Reshaping a nanobody against an actinomycete helix-turn-helix protein

The starting design was a nanobody of 119 residues, set against a helix-turn-helix protein from Actinomycetes with all three CDR loops in contact.

Target sequence: MARPARPHPRDLTQSWPDTPSTSAVGEVARLFSLNLRAAIGERSLRAAATACELSHVTLASILDGRAWPDLETIAKLEHGLQTRLWPTA

Starting nanobody: QVKLQESGGGLVQPGGSLRLSCASSVPVSKLFYVGWYRQAPGKQRELVAGINSLGSTSYADSVKGRFTISRDDAKNTVFLQMNSLTTEDTAVYYCNADYIPGDDTGEYWGQGTQVTVSS

Computed backbone of the complex, before any changes:
């Protein structure tokens, strides 16, 4: 059977990132992005990207819900921003 | 494409005040971060004040208590109110913004506005 294109995180909610998703994985991505936004805090996008050893395009794509971060990217974000980003209790 | 235009610079005496404006071609509420930077002759460009999309502000120590950054969504403009100016504040002031959505993702700069504090 034909393999459907994987939706972007933003495609799994009505209004990225403020509207909850009914998709379990989409909701993880949404909450991750909100935690990321909070962790960046007062930094510019460039400053945050530099701290995480990522391009600002990569960071922007994650924040805009246009990309699914892989494990290496998540590790870079959490190390660079010195906080957990996974949505937990 | 995001365009930023600074205005409000000029010549002012020590102790005086100026208000800088940064007008944006996109809604300022959609700018991830807006920073005011300045560059004095022979010096590196330095961040003076910033405001993020959530309304949180930050300031360089040299301007804290004298400068206030604010965002006016209705006027689509970010302001820098500069009080108690000294000659050390003389510089070209630049507006800088991070824009995240879509194909226009990027960092954008205005052309700058000169502030001169002189007797």
């Amino acid at each position: 059977m034909a393999r459907p294109a994987r939706p972007h995180p933003r495609d799994l909610t009505q209004s990225w990132p403020d509207t909850p998703s009914t998709s379990a994985v989409g909701e993880v991505a949404r909450l991750f992005s909100l935690n990321l936004r909070a962790a960046i805090g007062e930094r510019s996008l460039r400053a945050a990207a530099t701290a995480c050893e990522l391009s600002h395009v990569t960071l922007a794509s994650i924040l805009d819900g246009r990309a699914w971060p892989d494990l290496e990217t998540i590790a870079k974000l959490e190390h660079g921003l010195q906080t957990r980003l996974w949505p937990t209790a | 494409q995001v365009k930023l235009q600074e205005s409000g610079g000029g010549l002012v005496q020590p102790g005086g005040s100026l208000r800088l404006s940064c007008a944006s071609s996109v809604p300022v509420s959609k700018l991830f971060y807006v920073g005011w930077y300045r560059q004095a002759p022979g010096k590196q460009r330095e961040l003076v004040a910033g405001i993020n999309s959530l309304g949180s502000t930050s300031y360089a120590d040299s301007v804290k208590g004298r400068f206030t950054i604010s965002r006016d969504d209705a006027k689509n403009t970010v302001f820098l109110q500069m009080n108690s100016l000294t000659t050390e504040d003389t510089a070209v002031y630049y507006c800088n913004a991070d824009y995240i959505p879509g194909d226009d993702t990027g960092e954008y700069w205005g052309q700058g506005t000169q502030v001169t504090v002189s007797s």

Residues are numbered sequentially along each chain, not by an antibody scheme. All structures and effects on binding were computed, and none was measured.

In CDR1, Phe32 lay against the target's helical residues Arg37, Ile40, Leu45 and Leu63, and Tyr33 against its loop residues Arg43 and Ser44. In CDR2, Asn52 hydrogen-bonded to the backbone of target Gly41, while Ser53 bonded to target Arg37 and Leu54 rested on it. In CDR3, Asp98 touched target Leu45 and bonded to its backbone, and Ile100 covered the target's Leu45, Ala60, Leu63 and Asp64. The Ile100 backbone and Thr105 bonded to target Arg66, and the Gly102 backbone to target Asp64.

The first variant put arginine in place of Tyr33 and serine in place of Leu54, and predicted binding was improved. Arg33 kept the contacts with target Arg43 and Ser44 and added a hydrogen bond to the backbone of target Glu42, as suits a long, flexible donor. Ser54 let go of target Arg37, while binder Ser56 settled against Glu42. Both substitutions were carried forward in the running best.

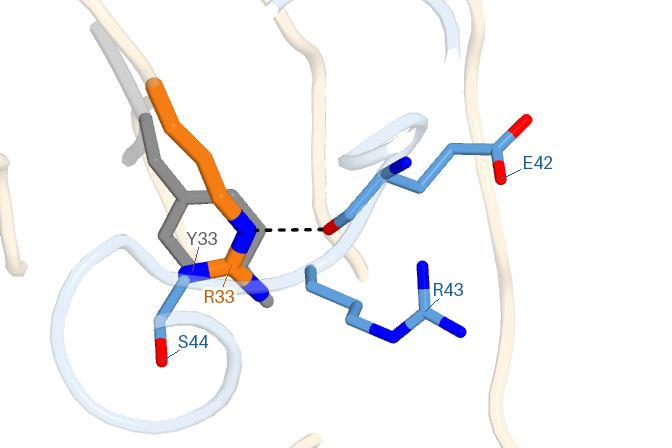
Arginine in place of Tyr33 beside target Glu42, Arg43 and Ser44, with the old side chain gray, the new one orange and the target blue. Throughout, dashed lines are the polar contacts of just the one model drawn; the description keeps to bonds found in a majority of the models.

Glutamate in place of Phe32, with alanine in place of Ser53, gave a predicted loss. Glu32 formed a salt bridge with target Arg37 but abandoned Ile40, Leu45 and Leu63, and Ala53 could not hydrogen-bond to Arg37. An ion pair was probably poor compensation for uncovering a hydrophobic patch.

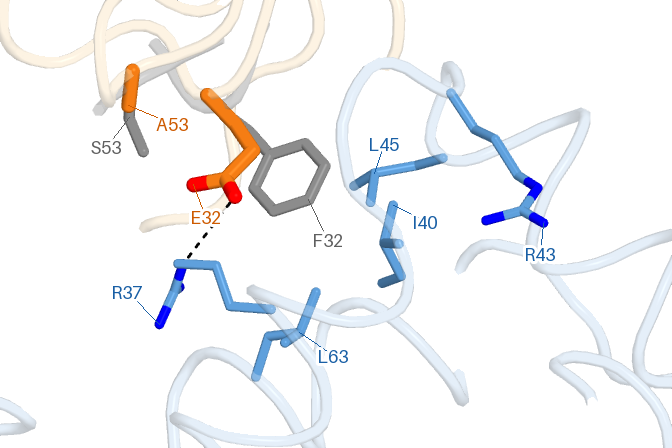
Glu32 and Ala53 with target Arg37, Ile40, Arg43, Leu45 and Leu63.

With histidine in place of both Thr57 and Asp98, predicted binding was greatly reduced. No reliable pose emerged. Thr57 had only grazed target Glu42, so disturbing the bond from Asp98 to the target Leu45 backbone seemed the likelier cause.

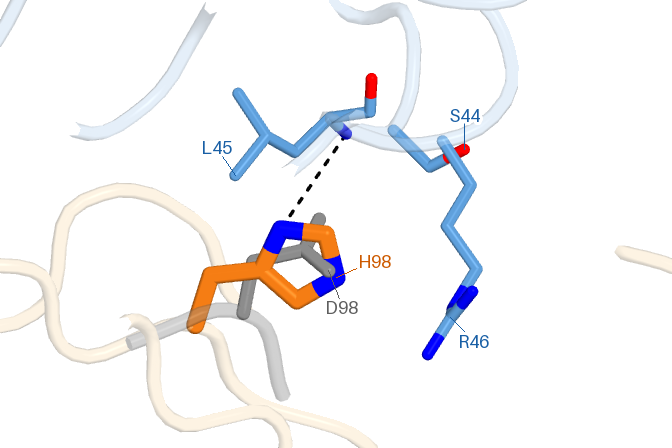
Histidine in place of Asp98, near target Ser44, Leu45 and Arg46.

Arginine in place of Ser56 and phenylalanine in place of Ile100 produced a large predicted loss. Phe100 retained the isoleucine's contacts, Arg56 only brushed target Glu42, and binder Ser53 lost its bond to target Arg37. These small changes did not explain so large an effect.

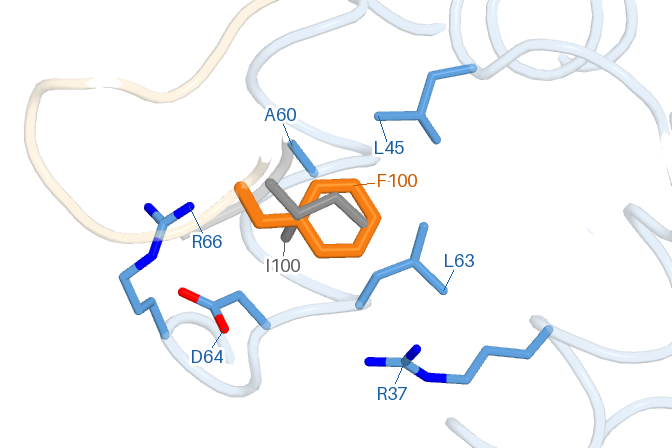
Phenylalanine in place of Ile100, among target Arg37, Leu45, Ala60, Leu63, Asp64 and Arg66.

A variant with glutamate in place of Arg33 and aspartate in place of Glu107 was expected to be a much weaker binder. Its position on the target was uncertain. Glutamate could not donate arginine's hydrogen bond to the target Glu42 backbone. In CDR3, Glu107 had formed a salt bridge with target Arg46, which the shorter aspartate might struggle to reach.

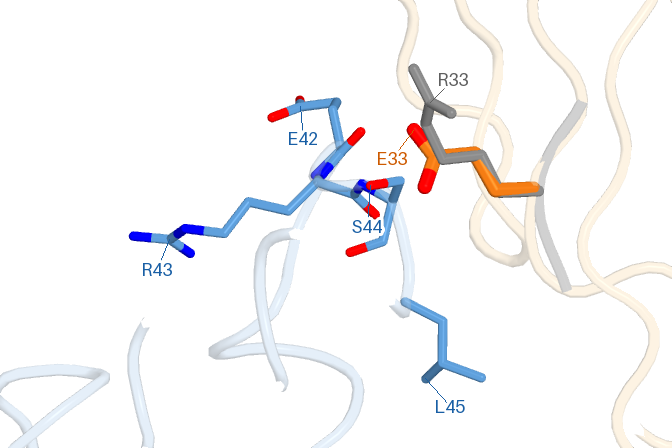
Glutamate in place of Arg33, laid onto the earlier design's pose, with target Glu42, Arg43, Ser44 and Leu45.

Proline in place of Ser53 and serine in place of Asp98 sharply reduced predicted binding. The model could not place this variant with confidence. Proline had no hydroxyl for target Arg37, and serine lacked the charge and reach that aspartate had brought to target Leu45.

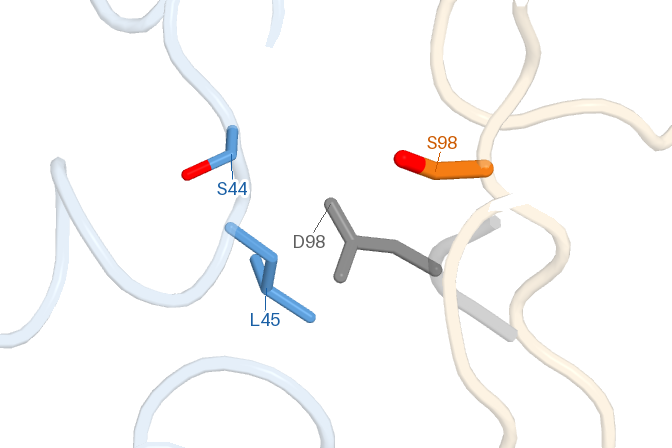
Serine in place of Asp98, near target Ser44 and Leu45.

Proline in place of Asp98, together with valine in place of Thr105, led to a large predicted loss. There was no dependable pose. Neither new side chain could hydrogen-bond, as the old residues had done with the target's Leu45 backbone and Arg66, respectively.

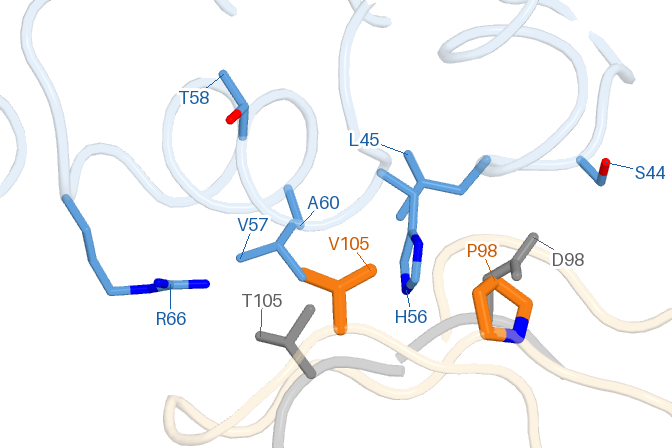
Pro98 and Val105, laid onto the earlier design's pose, with target Ser44, Leu45, His56, Val57, Thr58, Ala60 and Arg66.

With tryptophan in place of Phe32 and serine in place of Thr57, the nanobody was expected to be a far weaker binder. Trp32 still met target Arg37, Leu45 and Leu63 but missed Ile40, suggesting that the larger ring fitted less well. Ser57 stayed peripheral, and a new hydrogen bond from binder Ser56 to target Glu42 did not make up the difference.

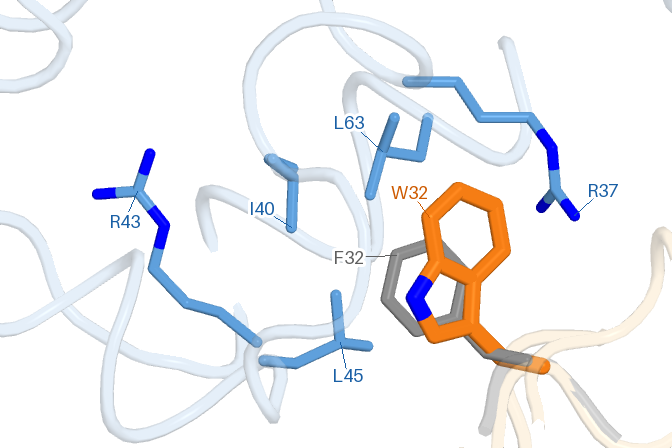
Tryptophan in place of Phe32, with target Arg37, Ile40, Arg43, Leu45 and Leu63.

Tyrosine in place of Asn52 and glutamine in place of Pro101 reduced predicted binding. Tyr52 kept the bond to the target Gly41 backbone, added one to the Arg43 backbone and lay against Gly41 and Glu42, while Gln101 only skimmed target Asp64. However, binder Phe32, Arg33 and Ser53 lost their contacts with target Ile40, the Glu42 backbone and Arg37, respectively. The bulky ring may have gained its contacts at its neighbors' expense.

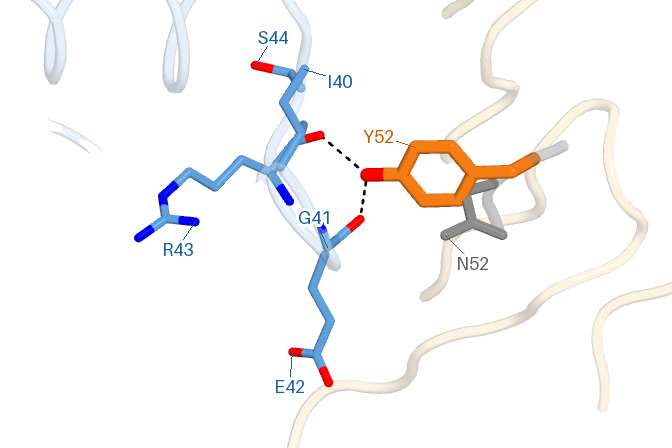
Tyrosine in place of Asn52, along target Ile40, Gly41, Glu42, Arg43 and Ser44.

Asparagine in place of Asp98 and aspartate in place of Glu107 brought a large predicted loss. Although both substitutions were conservative, no convincing complex formed. One removed a negative charge near target Leu45 and the other shortened the partner of target Arg46, and either could have mattered.

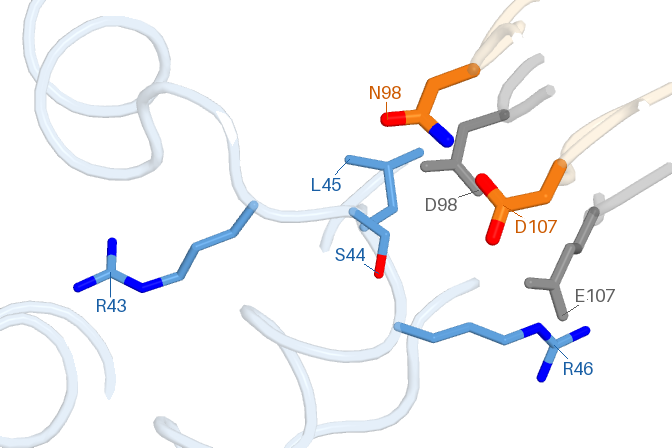
Asn98 and Asp107 with target Arg43, Ser44, Leu45 and Arg46.

For lysine in place of Thr57 and isoleucine in place of Glu107, predicted binding was much reduced. Lys57 remained at the fringe of target Glu42. Ile107 lay against target Arg46 and His56, but the salt bridge was gone and the nanobody shifted, suggesting that the charge pair had helped to position it.

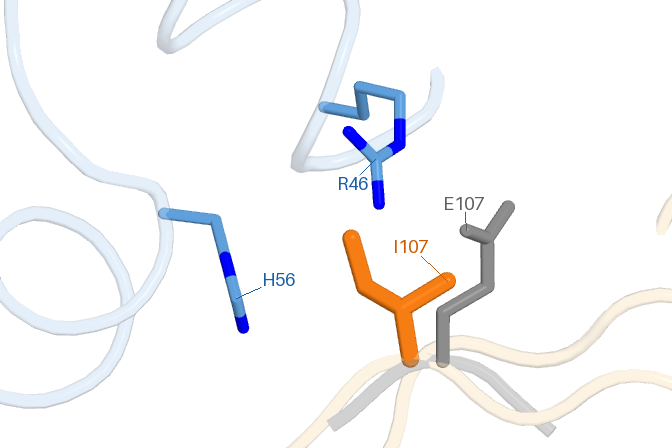
Isoleucine in place of Glu107, beside target Arg46 and His56.

Serine in place of Arg33 and tyrosine in place of Ser58 gave a variant expected to be a much weaker binder. Its pose was unresolved. Serine was probably too short to span target Glu42 to Ser44, and tyrosine added bulk where Ser58 had rested on Glu42.

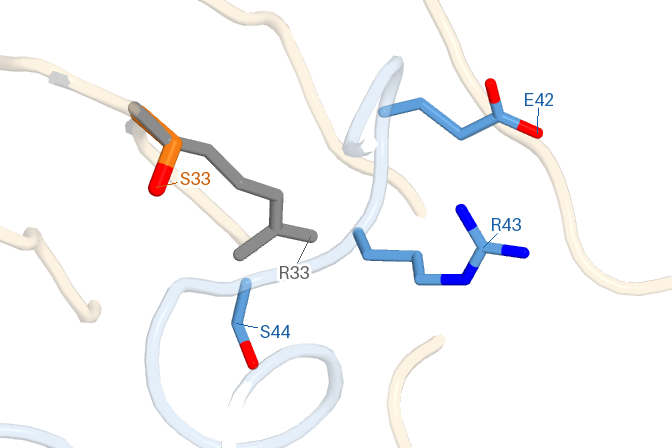
Serine in place of Arg33, with target Glu42, Arg43 and Ser44.

Aspartate in place of Ser58, paired with glutamine in place of Asp98, caused a steep predicted loss. No trustworthy arrangement was found. Asp58 might have repelled target Glu42, while glutamine offered a longer, neutral group to the target Leu45 backbone.

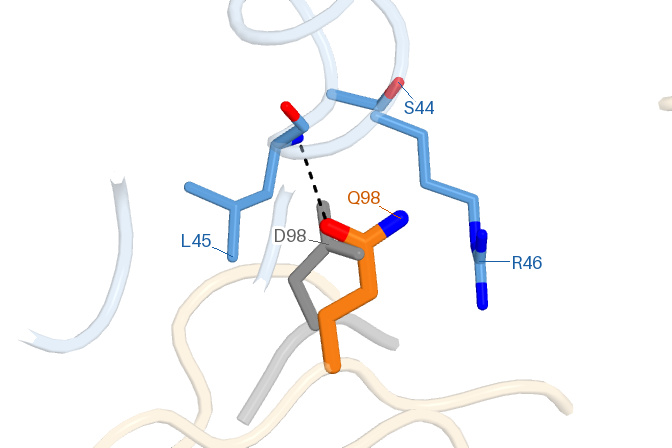
Glutamine in place of Asp98, near target Ser44, Leu45 and Arg46.

With aspartate in place of Thr57 and valine in place of Asp98, predicted binding fell greatly. The model again failed to settle on a pose. Valine's side chain could not accept a hydrogen bond from the target Leu45 backbone, and Asp57 brought a like charge toward target Glu42.

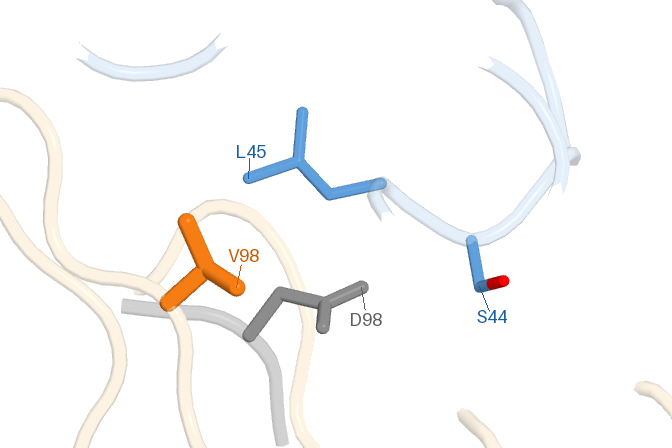
Valine in place of Asp98, near target Ser44 and Leu45.

Asparagine in place of Arg33 and methionine in place of Asp98 resulted in a large predicted loss. The complex was poorly defined, plausibly because both positions had held the target's backbone, at Glu42 and Leu45. Asparagine lacked arginine's length, and methionine lacked aspartate's polarity.

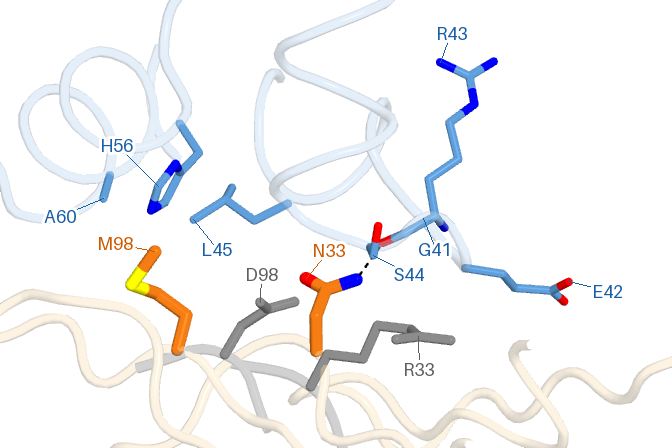
Asn33 and Met98 with target Gly41, Glu42, Arg43, Ser44, Leu45, His56 and Ala60.

Proline in place of Ser56 and serine in place of Thr105 left predicted binding about the same. Pro56 lay against target Gly41 and Glu42, and binder Asn52 gained contact with Glu42 and a bond to the Arg43 backbone. The hydrogen bonds from binder positions 105 and 53 to target Arg66 and Arg37 disappeared. Gains and losses apparently balanced, and the running best was retained.

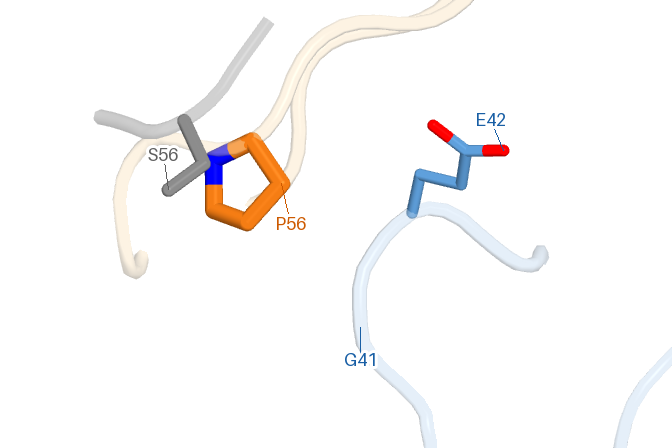
Proline in place of Ser56, beside target Gly41 and Glu42.

Leucine in place of Asp98 and methionine in place of Gly102 greatly reduced predicted binding. No credible pose remained. Leucine resembled aspartate in shape but lacked its oxygens for bonding to target Leu45, and methionine may have constrained CDR3 where glycine's backbone had met target Asp64.

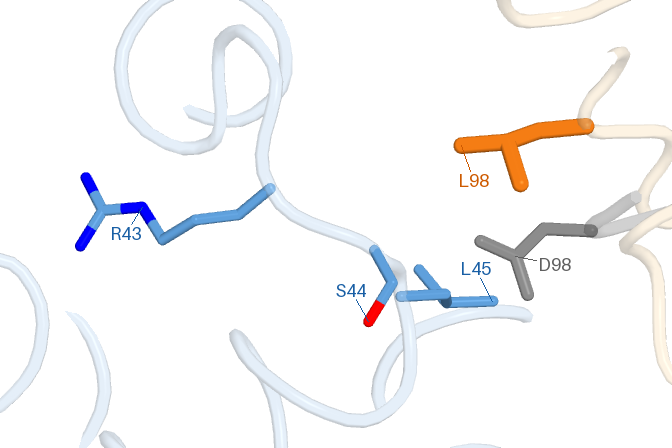
Leucine in place of Asp98, near target Arg43, Ser44 and Leu45.

With asparagine in place of Thr57 and glycine in place of Ser58, predicted binding was essentially unchanged. Both new residues merely brushed target Glu42, binder Ser56 drew away from it, and Ser53 lost its bond to target Arg37. These CDR2 contacts therefore seemed to contribute little. Neither substitution was kept.

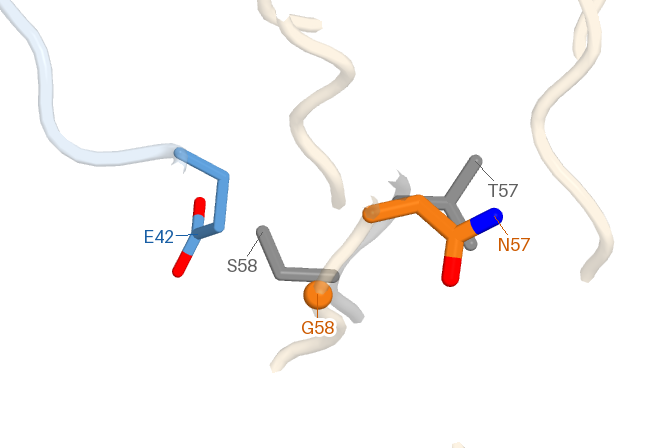
Asn57 and Gly58 near target Glu42.

Asparagine in place of Ser58 and tyrosine in place of Pro101 gave a predicted gain. Asn58 stayed against target Glu42. Proline had only grazed target Asp64 and Arg66, whereas Tyr101 rested on Asp64, which lost its contact with binder Ile100 and its bond to the Gly102 backbone. The ring's broad surface may have outweighed those losses, although its effect was not separated from that of Asn58. Both substitutions were kept.

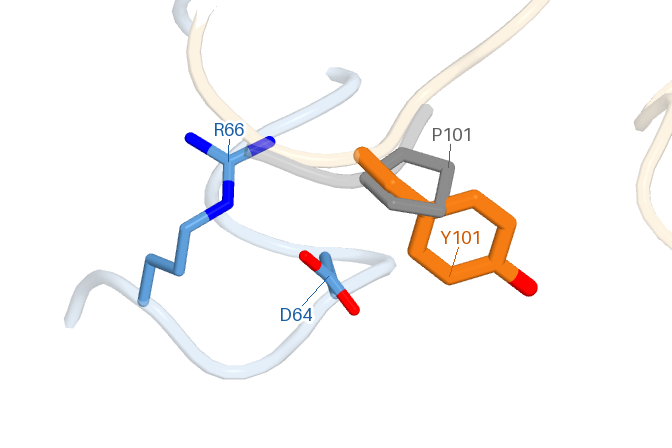
Tyrosine in place of Pro101, with target Asp64 and Arg66.

This variant, carrying Arg33, Ser54, Asn58 and Tyr101, was the best overall. Its interface was confidently modelled, and it was expected to be a much stronger binder than the starting design.

Final nanobody: QVKLQESGGGLVQPGGSLRLSCASSVPVSKLFRVGWYRQAPGKQRELVAGINSSGSTNYADSVKGRFTISRDDAKNTVFLQMNSLTTEDTAVYYCNADYIYGDDTGEYWGQGTQVTVSS

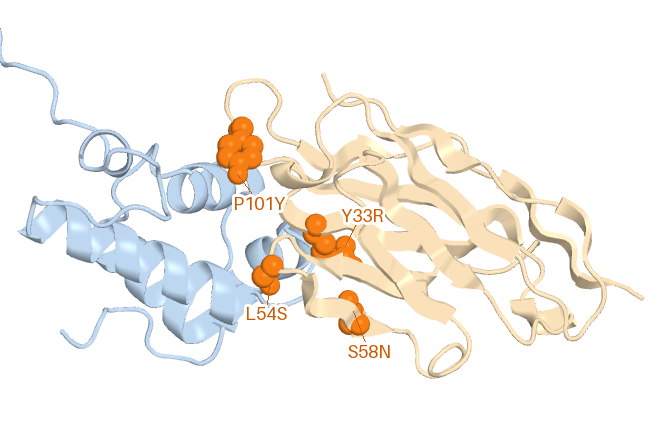
The final complex, with the target pale blue, the binder pale orange and the side chains that differ from the start as orange spheres.

The predictions favored a binder that combined hydrophobic cover with well-placed polar groups, although paired substitutions left each assignment an inference. Phe32 covered the target's Ile40, Leu45 and Leu63, and Ile100 its Ala60 and Leu63. Variants with a charge at 32, or larger side chains at either position, fared worse. Aspartate at 98 was the most consistent preference: it bonded to the target Leu45 backbone, and every variant without it lost a reliable pose.

The predictions also favored a long hydrogen-bond donor, Arg33, along target Glu42 to Ser44, a compact Asn52 at target Gly41, and the charge and reach of Glu107 for target Arg46. Tyrosine at 101 appeared to suit target Asp64. Short or acidic residues at 33, and shorter or nonpolar ones at 107, looked best avoided. The most apparent freedom lay at binder positions 56 to 58, where several small, neutral residues were tolerated, though variants with bulky or charged ones there all had reduced predicted binding.